# Tuning an antibody against a phosphopantetheine-binding protein

The target is a phosphopantetheine-binding protein from Burkholderiaceae, and the sequence used here may be just one domain of it.

Target sequence: MKAAIRTILSEVARLDVPVESLDDQADLYAAGLSSLATVHVMLAMENTLGIEIPDRLLTRQLFRSISSLAAAAEQIKQEQEAA

Starting antibody Fv: VH: EVQLVESGGGLVQPGGSLRLSCAASGFTFNRVLINWVRQAPGKGLEWVGEILLFPEFGTTHYAESVKGRFTISRDDSKNSLYLQMNSLKTEDTAVYYCARIGFGRPFRKDNKELESPWGQGTTVTVSS VL: DIVMTQTPLSLSVTPGQPASISCKSSQSLLDPYGKTFLNWVLQKPGQSPQRLIYEVSNRDSGVPDRFSGSGSGTDFTLKISRVEAEDVGVYYCMQLYDHITFGQGTKLEIK

The site centers on the target helix running from Ser35 to Thr48. The antibody's heavy chain also reaches the loops and short helical stretches that follow it, while the light chain extends toward target Glu11, Val12 and Arg14.

Antibody residues are labeled heavy-chain or light-chain and numbered sequentially along each chain. Each variant is compared with the parent sequence, meaning the best design up to that point. All structures and binding outcomes here are computed predictions, not measurements.

## Heavy-chain F107M

Introducing heavy-chain F107M leaves predicted affinity about the same. In CDR-H3, Phe107 rests against target loop residues Gly50 and Ile51. Methionine covers the same spot and also reaches target Glu52, while heavy-chain Phe103 loses touch with target Leu36. The aromatic ring seems dispensable, but with no gain, the parent sequence stays.

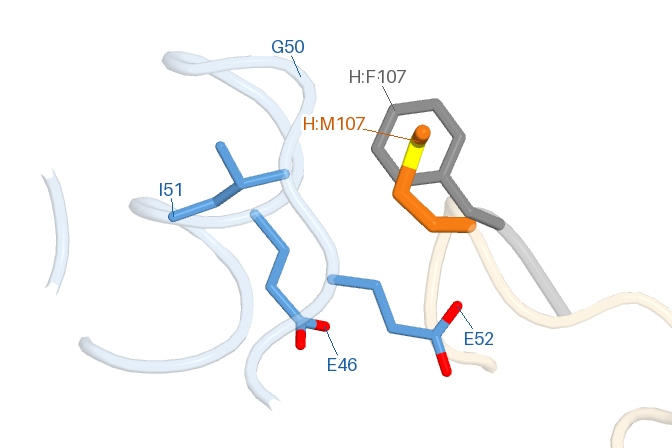
Heavy-chain F107M, with the old side chain in gray, the new one in orange, and target Glu46, Gly50, Ile51 and Glu52 in blue. Each close-up shows one of several predicted models, with close polar atoms joined by dashes; the text counts only contacts that most of the models share.

## Heavy-chain L33Q

With heavy-chain L33Q, modeled binding drops sharply. Leu33, in CDR-H1, only grazes target Ser35 and Leu36, and the variant cannot be placed reliably on the target, so there are no new contacts to inspect. A polar amide may be a poor substitute in a spot that needs hydrophobic packing. Leucine stays.

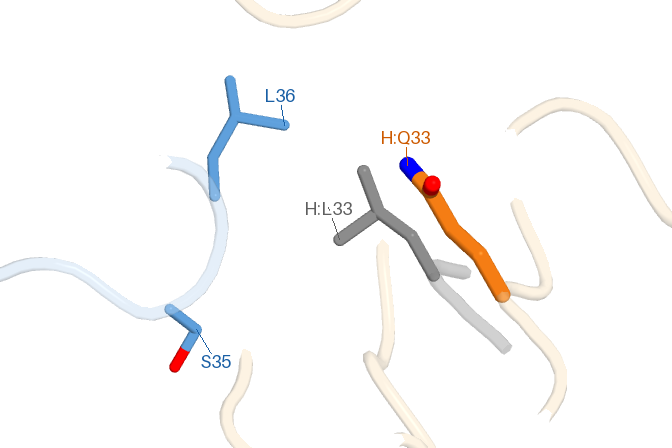
Heavy-chain L33Q beside target Ser35 and Leu36.

## Heavy-chain L33G

The heavy-chain L33G variant, set against the parent sequence, is predicted to be a far weaker binder and is set aside. Again, no trustworthy complex emerges. Glycine removes the side chain where glutamine changes its chemistry, and both fare badly. Leucine's faint contact with target Ser35 and Leu36 hardly explains this, so it may also support the surrounding antibody loops.

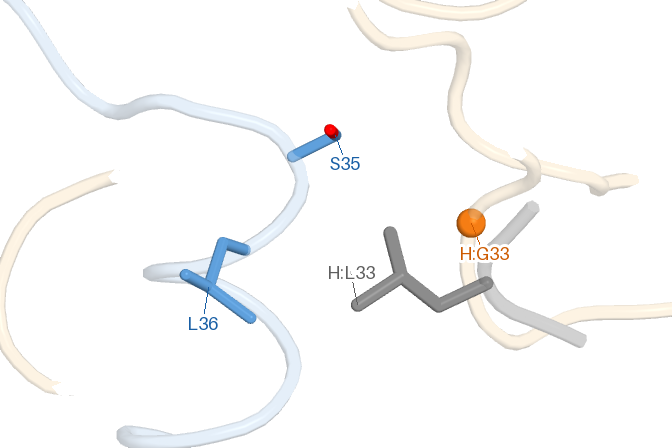
Heavy-chain L33G beside target Ser35 and Leu36.

## Heavy-chain R31F

With heavy-chain R31F included, the antibody is expected to outbind the parent sequence by a wide margin. Arg31 in CDR-H1 forms a salt bridge with target Asp55 and touches target Leu58. Phenylalanine gives up the salt bridge and settles among target Val39, Met42, Leu58 and Phe63.

Those residues form a hydrophobic patch, and covering it with a nonpolar ring is probably worth more than the charge pair. The gain comes even though heavy-chain Phe103 loses contact with target Leu36. R31F joins the parent sequence.

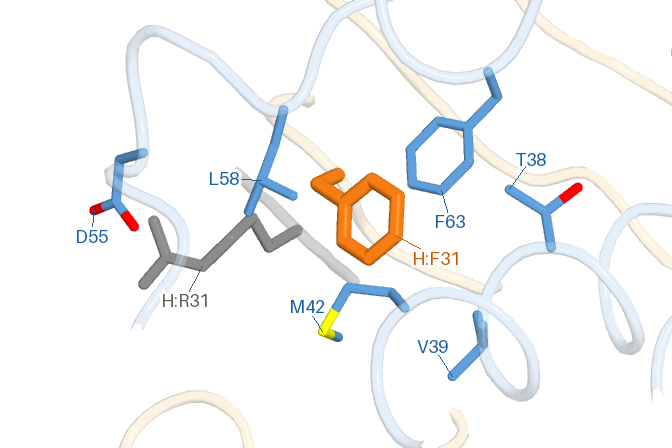
Heavy-chain R31F with target Val39, Met42, Asp55, Leu58 and Phe63.

## Light-chain L96H

The substitution modeled here is light-chain L96H, and it appears to impair binding. This CDR-L3 position makes a backbone hydrogen bond to target His40 with either residue, so the contacts do not explain the loss. The polar ring may fit its surroundings less well than leucine, which is retained.

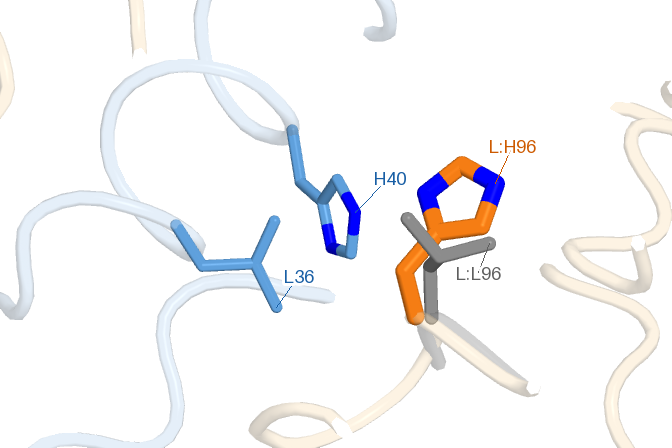
Light-chain L96H near target Leu36 and His40.

## Light-chain P32A

There is reason to expect that light-chain P32A makes binding neither stronger nor weaker. Proline and alanine both lie against target Glu11 from CDR-L1. Elsewhere, light-chain Tyr33 gains packing against that glutamate, heavy-chain Glu50 loses packing against target Leu36, and light-chain Asp98 loses a salt bridge with target Arg14. These shifts seem to have little net effect, and the substitution is not kept.

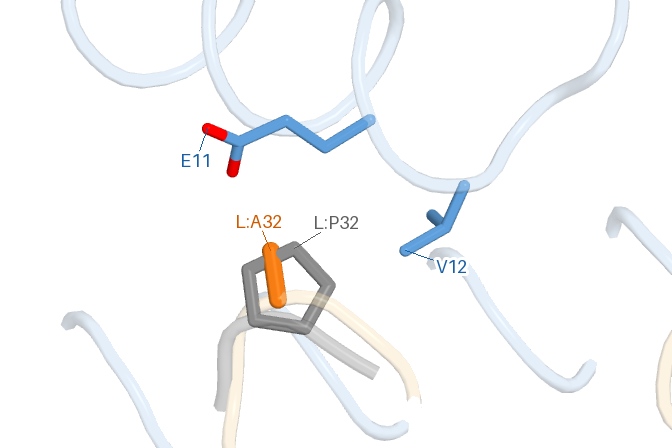
Light-chain P32A beside target Glu11 and Val12.

## Heavy-chain F57G

Introducing heavy-chain F57G increases predicted affinity. Phe57 in CDR-H2 leans on target Arg60, whereas glycine makes no consistent contact, and heavy-chain Phe54 also loses touch with target Leu58. Lost contacts cannot by themselves account for a gain. Glycine may allow a more comfortable loop conformation, or the bulky ring may have been in the way. F57G is carried forward.

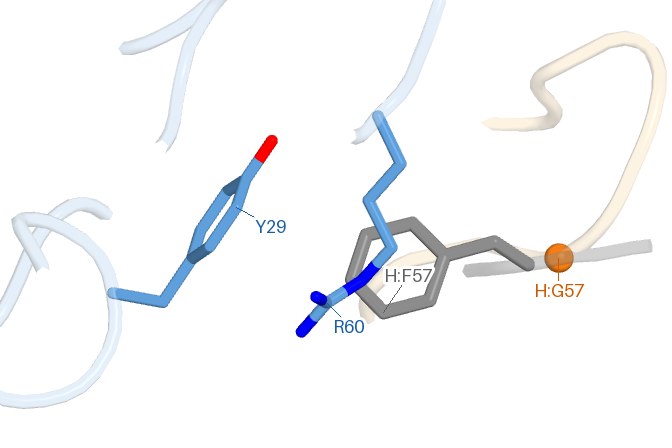
Heavy-chain F57G near target Tyr29 and Arg60.

## Heavy-chain F107R

With heavy-chain F107R, modeled binding holds steady. Arginine preserves the contacts with target Gly50 and Ile51, reaches Glu52 in the same loop and hydrogen bonds to the Gly50 backbone. The cost of drawing a charged group away from water may offset these additions. As with methionine, the position looks tolerant, and the parent sequence keeps phenylalanine.

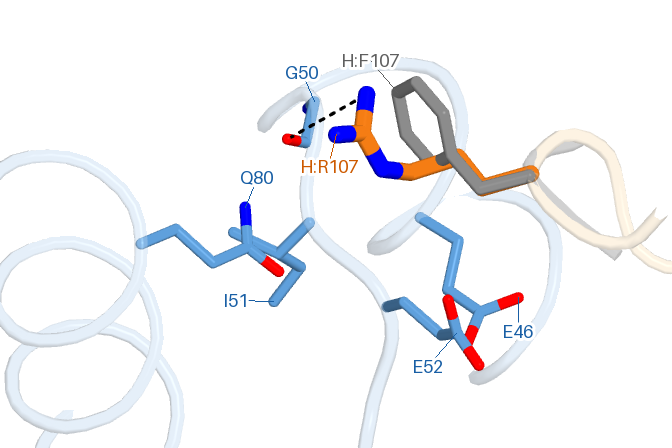
Heavy-chain F107R with target Glu46, Gly50, Ile51 and Glu52.

## Light-chain Y33F, F37Y and L96V

The variant combining light-chain Y33F, F37Y and L96V is predicted to bind about as well as the parent sequence. In CDR-L1, Phe33 keeps tyrosine's contacts with target Ala44 and Thr48 but loses target Val12. Light-chain Tyr37 sits against target His40 just as phenylalanine does, and Val96 preserves the backbone hydrogen bond to that histidine. Heavy-chain Phe103 picks up target Leu36.

Each substitution preserves aromatic or aliphatic character, which may be why the set is tolerated, though opposing effects could also cancel. None is kept.

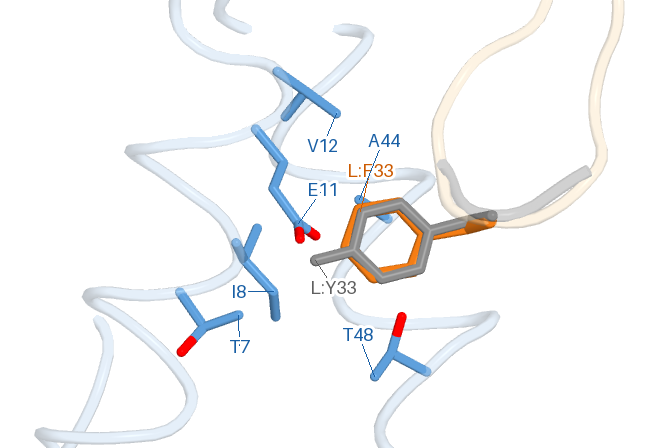
Light-chain Y33F with target Glu11, Val12, Ala44 and Thr48.

## Heavy-chain I51V and F107I with light-chain Y33P

Carrying heavy-chain I51V and F107I along with light-chain Y33P, the antibody is expected to underperform the parent sequence. Heavy-chain position 51 only brushes target Ser35 either way, and Ile107 keeps target Gly50 and Ile51 while adding Glu52. Light-chain Pro33 retains target Val12 and Ala44, loses Thr48 and gains a backbone hydrogen bond to Asn47.

Nearby, light-chain Asp31 meets target Val12, and light-chain Tyr97 loses its backbone hydrogen bond to target His40. Proline may reshape the light-chain side of the interface, but no single substitution can be blamed. All three are dropped.

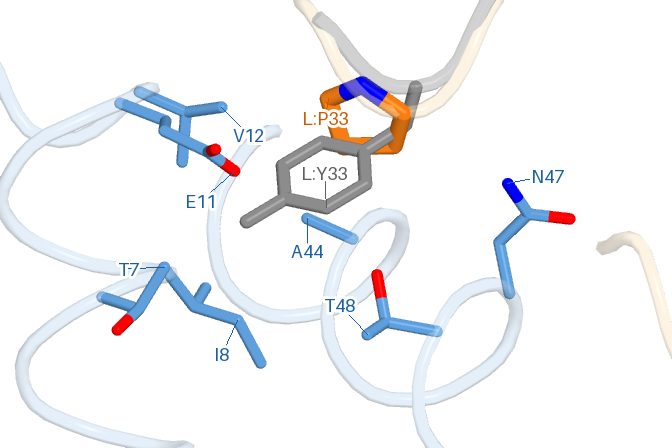
Light-chain Y33P with target Val12, Ala44, Asn47 and Thr48.

## Light-chain P32A

Modeled on the current parent sequence, light-chain P32A appears to leave binding unaffected. Alanine again takes over proline's contact with target Glu11. Light-chain Tyr97 loses its backbone hydrogen bond to target His40 here too, suggesting that this loss alone does not explain the previous variant's decline. Proline stays.

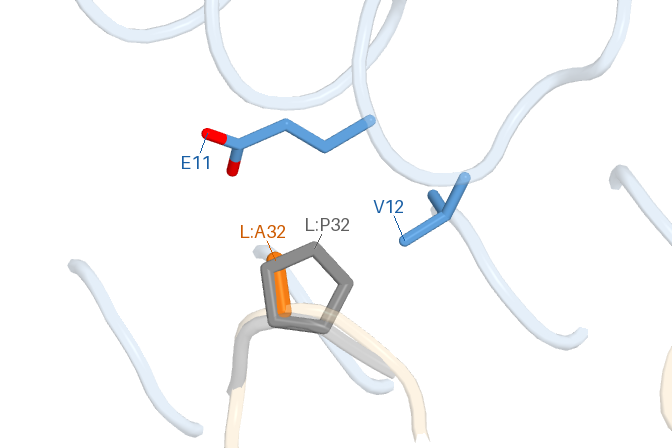
Light-chain P32A next to target Glu11 and Val12.

## Heavy-chain E50W

There is reason to expect that heavy-chain E50W makes binding much weaker. Glu50 in CDR-H2 touches target Ser35 and hydrogen bonds to the backbone of Ser35 and Leu36. These residues begin a helix, where exposed backbone NH groups are natural partners for a carboxylate.

Tryptophan lies against both residues but cannot accept those bonds, and its bulk may add strain. An added contact between heavy-chain Phe103 and target Leu36 does not compensate, and glutamate is retained.

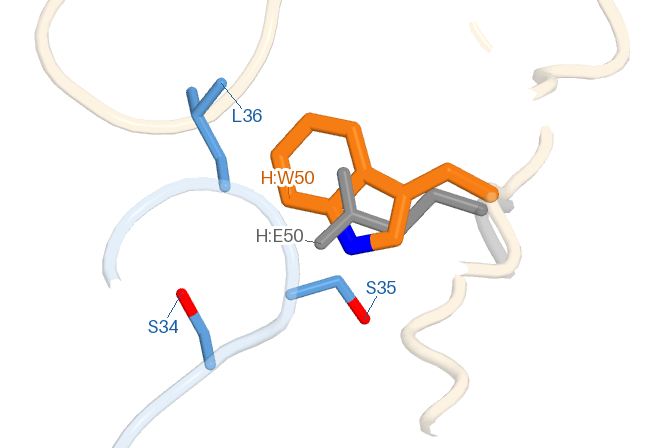
Heavy-chain E50W beside target Ser34, Ser35 and Leu36.

## Heavy-chain R105N and R108Y with light-chain K35T

Introducing heavy-chain R105N and R108Y with light-chain K35T greatly decreases predicted affinity. In the parent sequence, the CDR-H3 arginines face an acidic patch. Arg105 forms salt bridges with target Glu46 and Asp55, touches Met42 and hydrogen bonds to the Ile53 backbone, while Arg108 pairs with target Glu52 and Asp55.

In the variant, heavy-chain Asn105 merely touches target Leu43, and Tyr108 touches target Met42. Heavy-chain Pro106 also loses target Glu46 and Asn47, and Phe107 loses target Gly50, although heavy-chain Phe54 and Phe103 gain some packing. Light-chain position 35 only skims target Asn47 either way. Loss of the charge network is the likeliest cause, but the individual effects are not separated. The parent sequence stands.

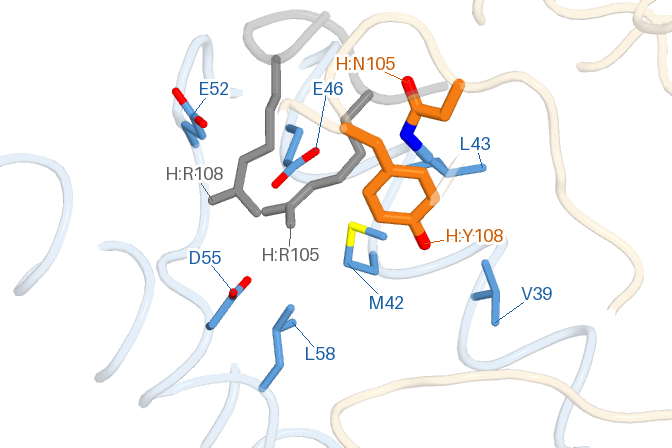
Heavy-chain R105N and R108Y with target Met42, Leu43, Glu46, Glu52 and Asp55.

## Heavy-chain E56D and G58D with light-chain K35R

With heavy-chain E56D and G58D plus light-chain K35R, modeled binding rises. In CDR-H2, Glu56 and Gly58 scarcely reach target Arg60. The shorter Asp56 nestles against target Thr59 and Arg60 and hydrogen bonds to the backbone of Arg60 and Gln61, while heavy-chain Asp58 bonds to Arg60 through its own backbone. Light-chain Arg35 rests on target Leu43, where lysine only skims target Asn47.

The aspartates may fit the loop more closely to the target, although neither forms a salt bridge. Any of the three substitutions could contribute, and they are carried forward together.

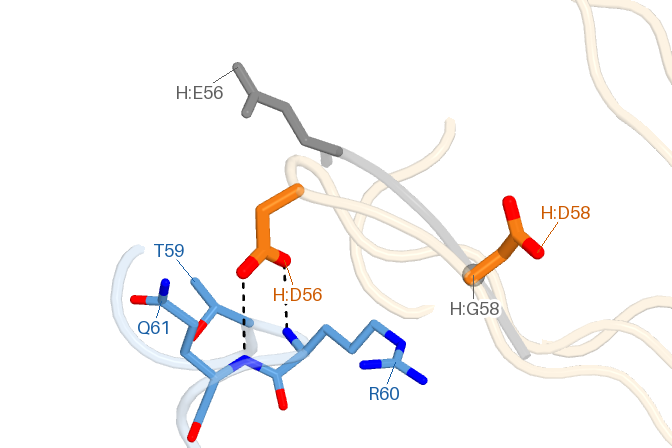
Heavy-chain E56D and G58D beside target Thr59, Arg60 and Gln61.

## Heavy-chain F103V

The heavy-chain F103V variant, set against the parent sequence, is predicted to be an equivalent binder. Phe103 in CDR-H3 spans target Val39 and Leu43, while valine reaches only Leu43. Heavy-chain Phe107 trades target Ile51 for Glu46, and light-chain Phe37 gains target Leu43. A smaller hydrophobic residue seems sufficient, perhaps because its neighbors adjust, but it is not adopted.

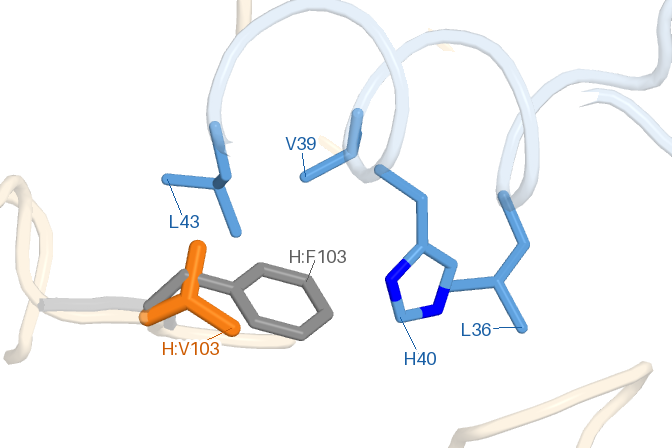
Heavy-chain F103V with target Leu36, Val39, His40 and Leu43.

## Light-chain P32A

With light-chain P32A included, the antibody is expected to track the updated parent sequence closely. Contact with target Glu11 persists, while light-chain Tyr97 loses its hydrogen bond and packing with target Arg14. Neither the proline ring nor that interaction appears decisive, and the parent sequence is unchanged.

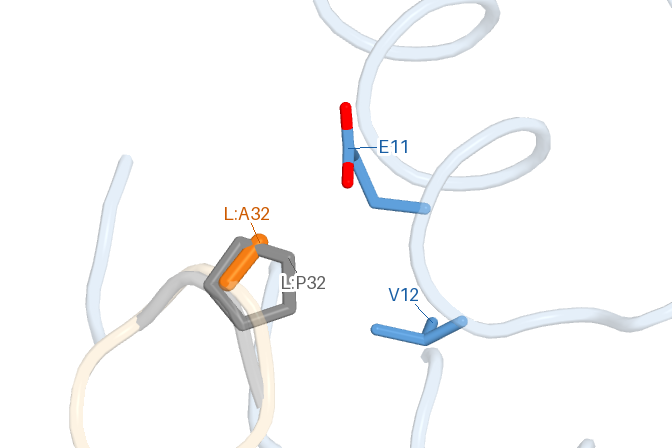
Light-chain P32A alongside target Glu11 and Val12.

## The resulting design

The best design carries heavy-chain R31F, E56D, F57G and G58D, together with light-chain K35R. It is predicted to bind far better than the starting antibody, and its interface is modeled with confidence.

Final sequence: VH: EVQLVESGGGLVQPGGSLRLSCAASGFTFNFVLINWVRQAPGKGLEWVGEILLFPDGDTTHYAESVKGRFTISRDDSKNSLYLQMNSLKTEDTAVYYCARIGFGRPFRKDNKELESPWGQGTTVTVSS VL: DIVMTQTPLSLSVTPGQPASISCKSSQSLLDPYGRTFLNWVLQKPGQSPQRLIYEVSNRDSGVPDRFSGSGSGTDFTLKISRVEAEDVGVYYCMQLYDHITFGQGTKLEIK

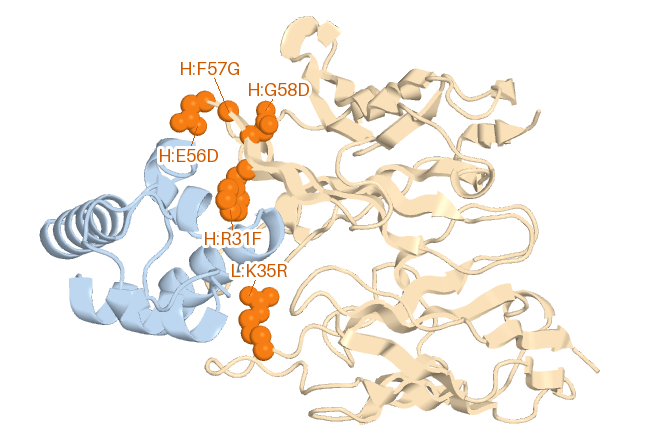
The whole final complex, with the target in pale blue, the antibody in pale orange and the side chains that differ from the start as orange spheres.

## What this target wants from a binder

The predictions favor matching each patch of the target with its own chemistry. Phenylalanine at heavy-chain position 31 suits the hydrophobic surface of target Val39, Met42, Leu58 and Phe63. At the start of the central helix, the preference is for a carboxylate at heavy-chain position 50 and leucine at heavy-chain position 33, which in the final model lies against target Ser35, Leu36 and Val39. Heavy-chain Arg105 and Arg108, tested only within a group, appear to supply the positive charge that target Glu46, Glu52 and Asp55 call for.

Near target Arg60, the predictions favor glycine at heavy-chain position 57, with flanking aspartates and light-chain Arg35 as a set. There is more freedom at heavy-chain positions 103 and 107 and light-chain position 32, where the single substitutions tried change little.

They disfavor glutamine or glycine at heavy-chain position 33, tryptophan at heavy-chain position 50 and histidine at light-chain position 96, as well as the combinations that remove the CDR-H3 arginines at 105 and 108 or put proline at light-chain position 33. Extra contact alone is a poor guide to predicted binding here, and the chemical fit of each side chain to its patch appears to matter more.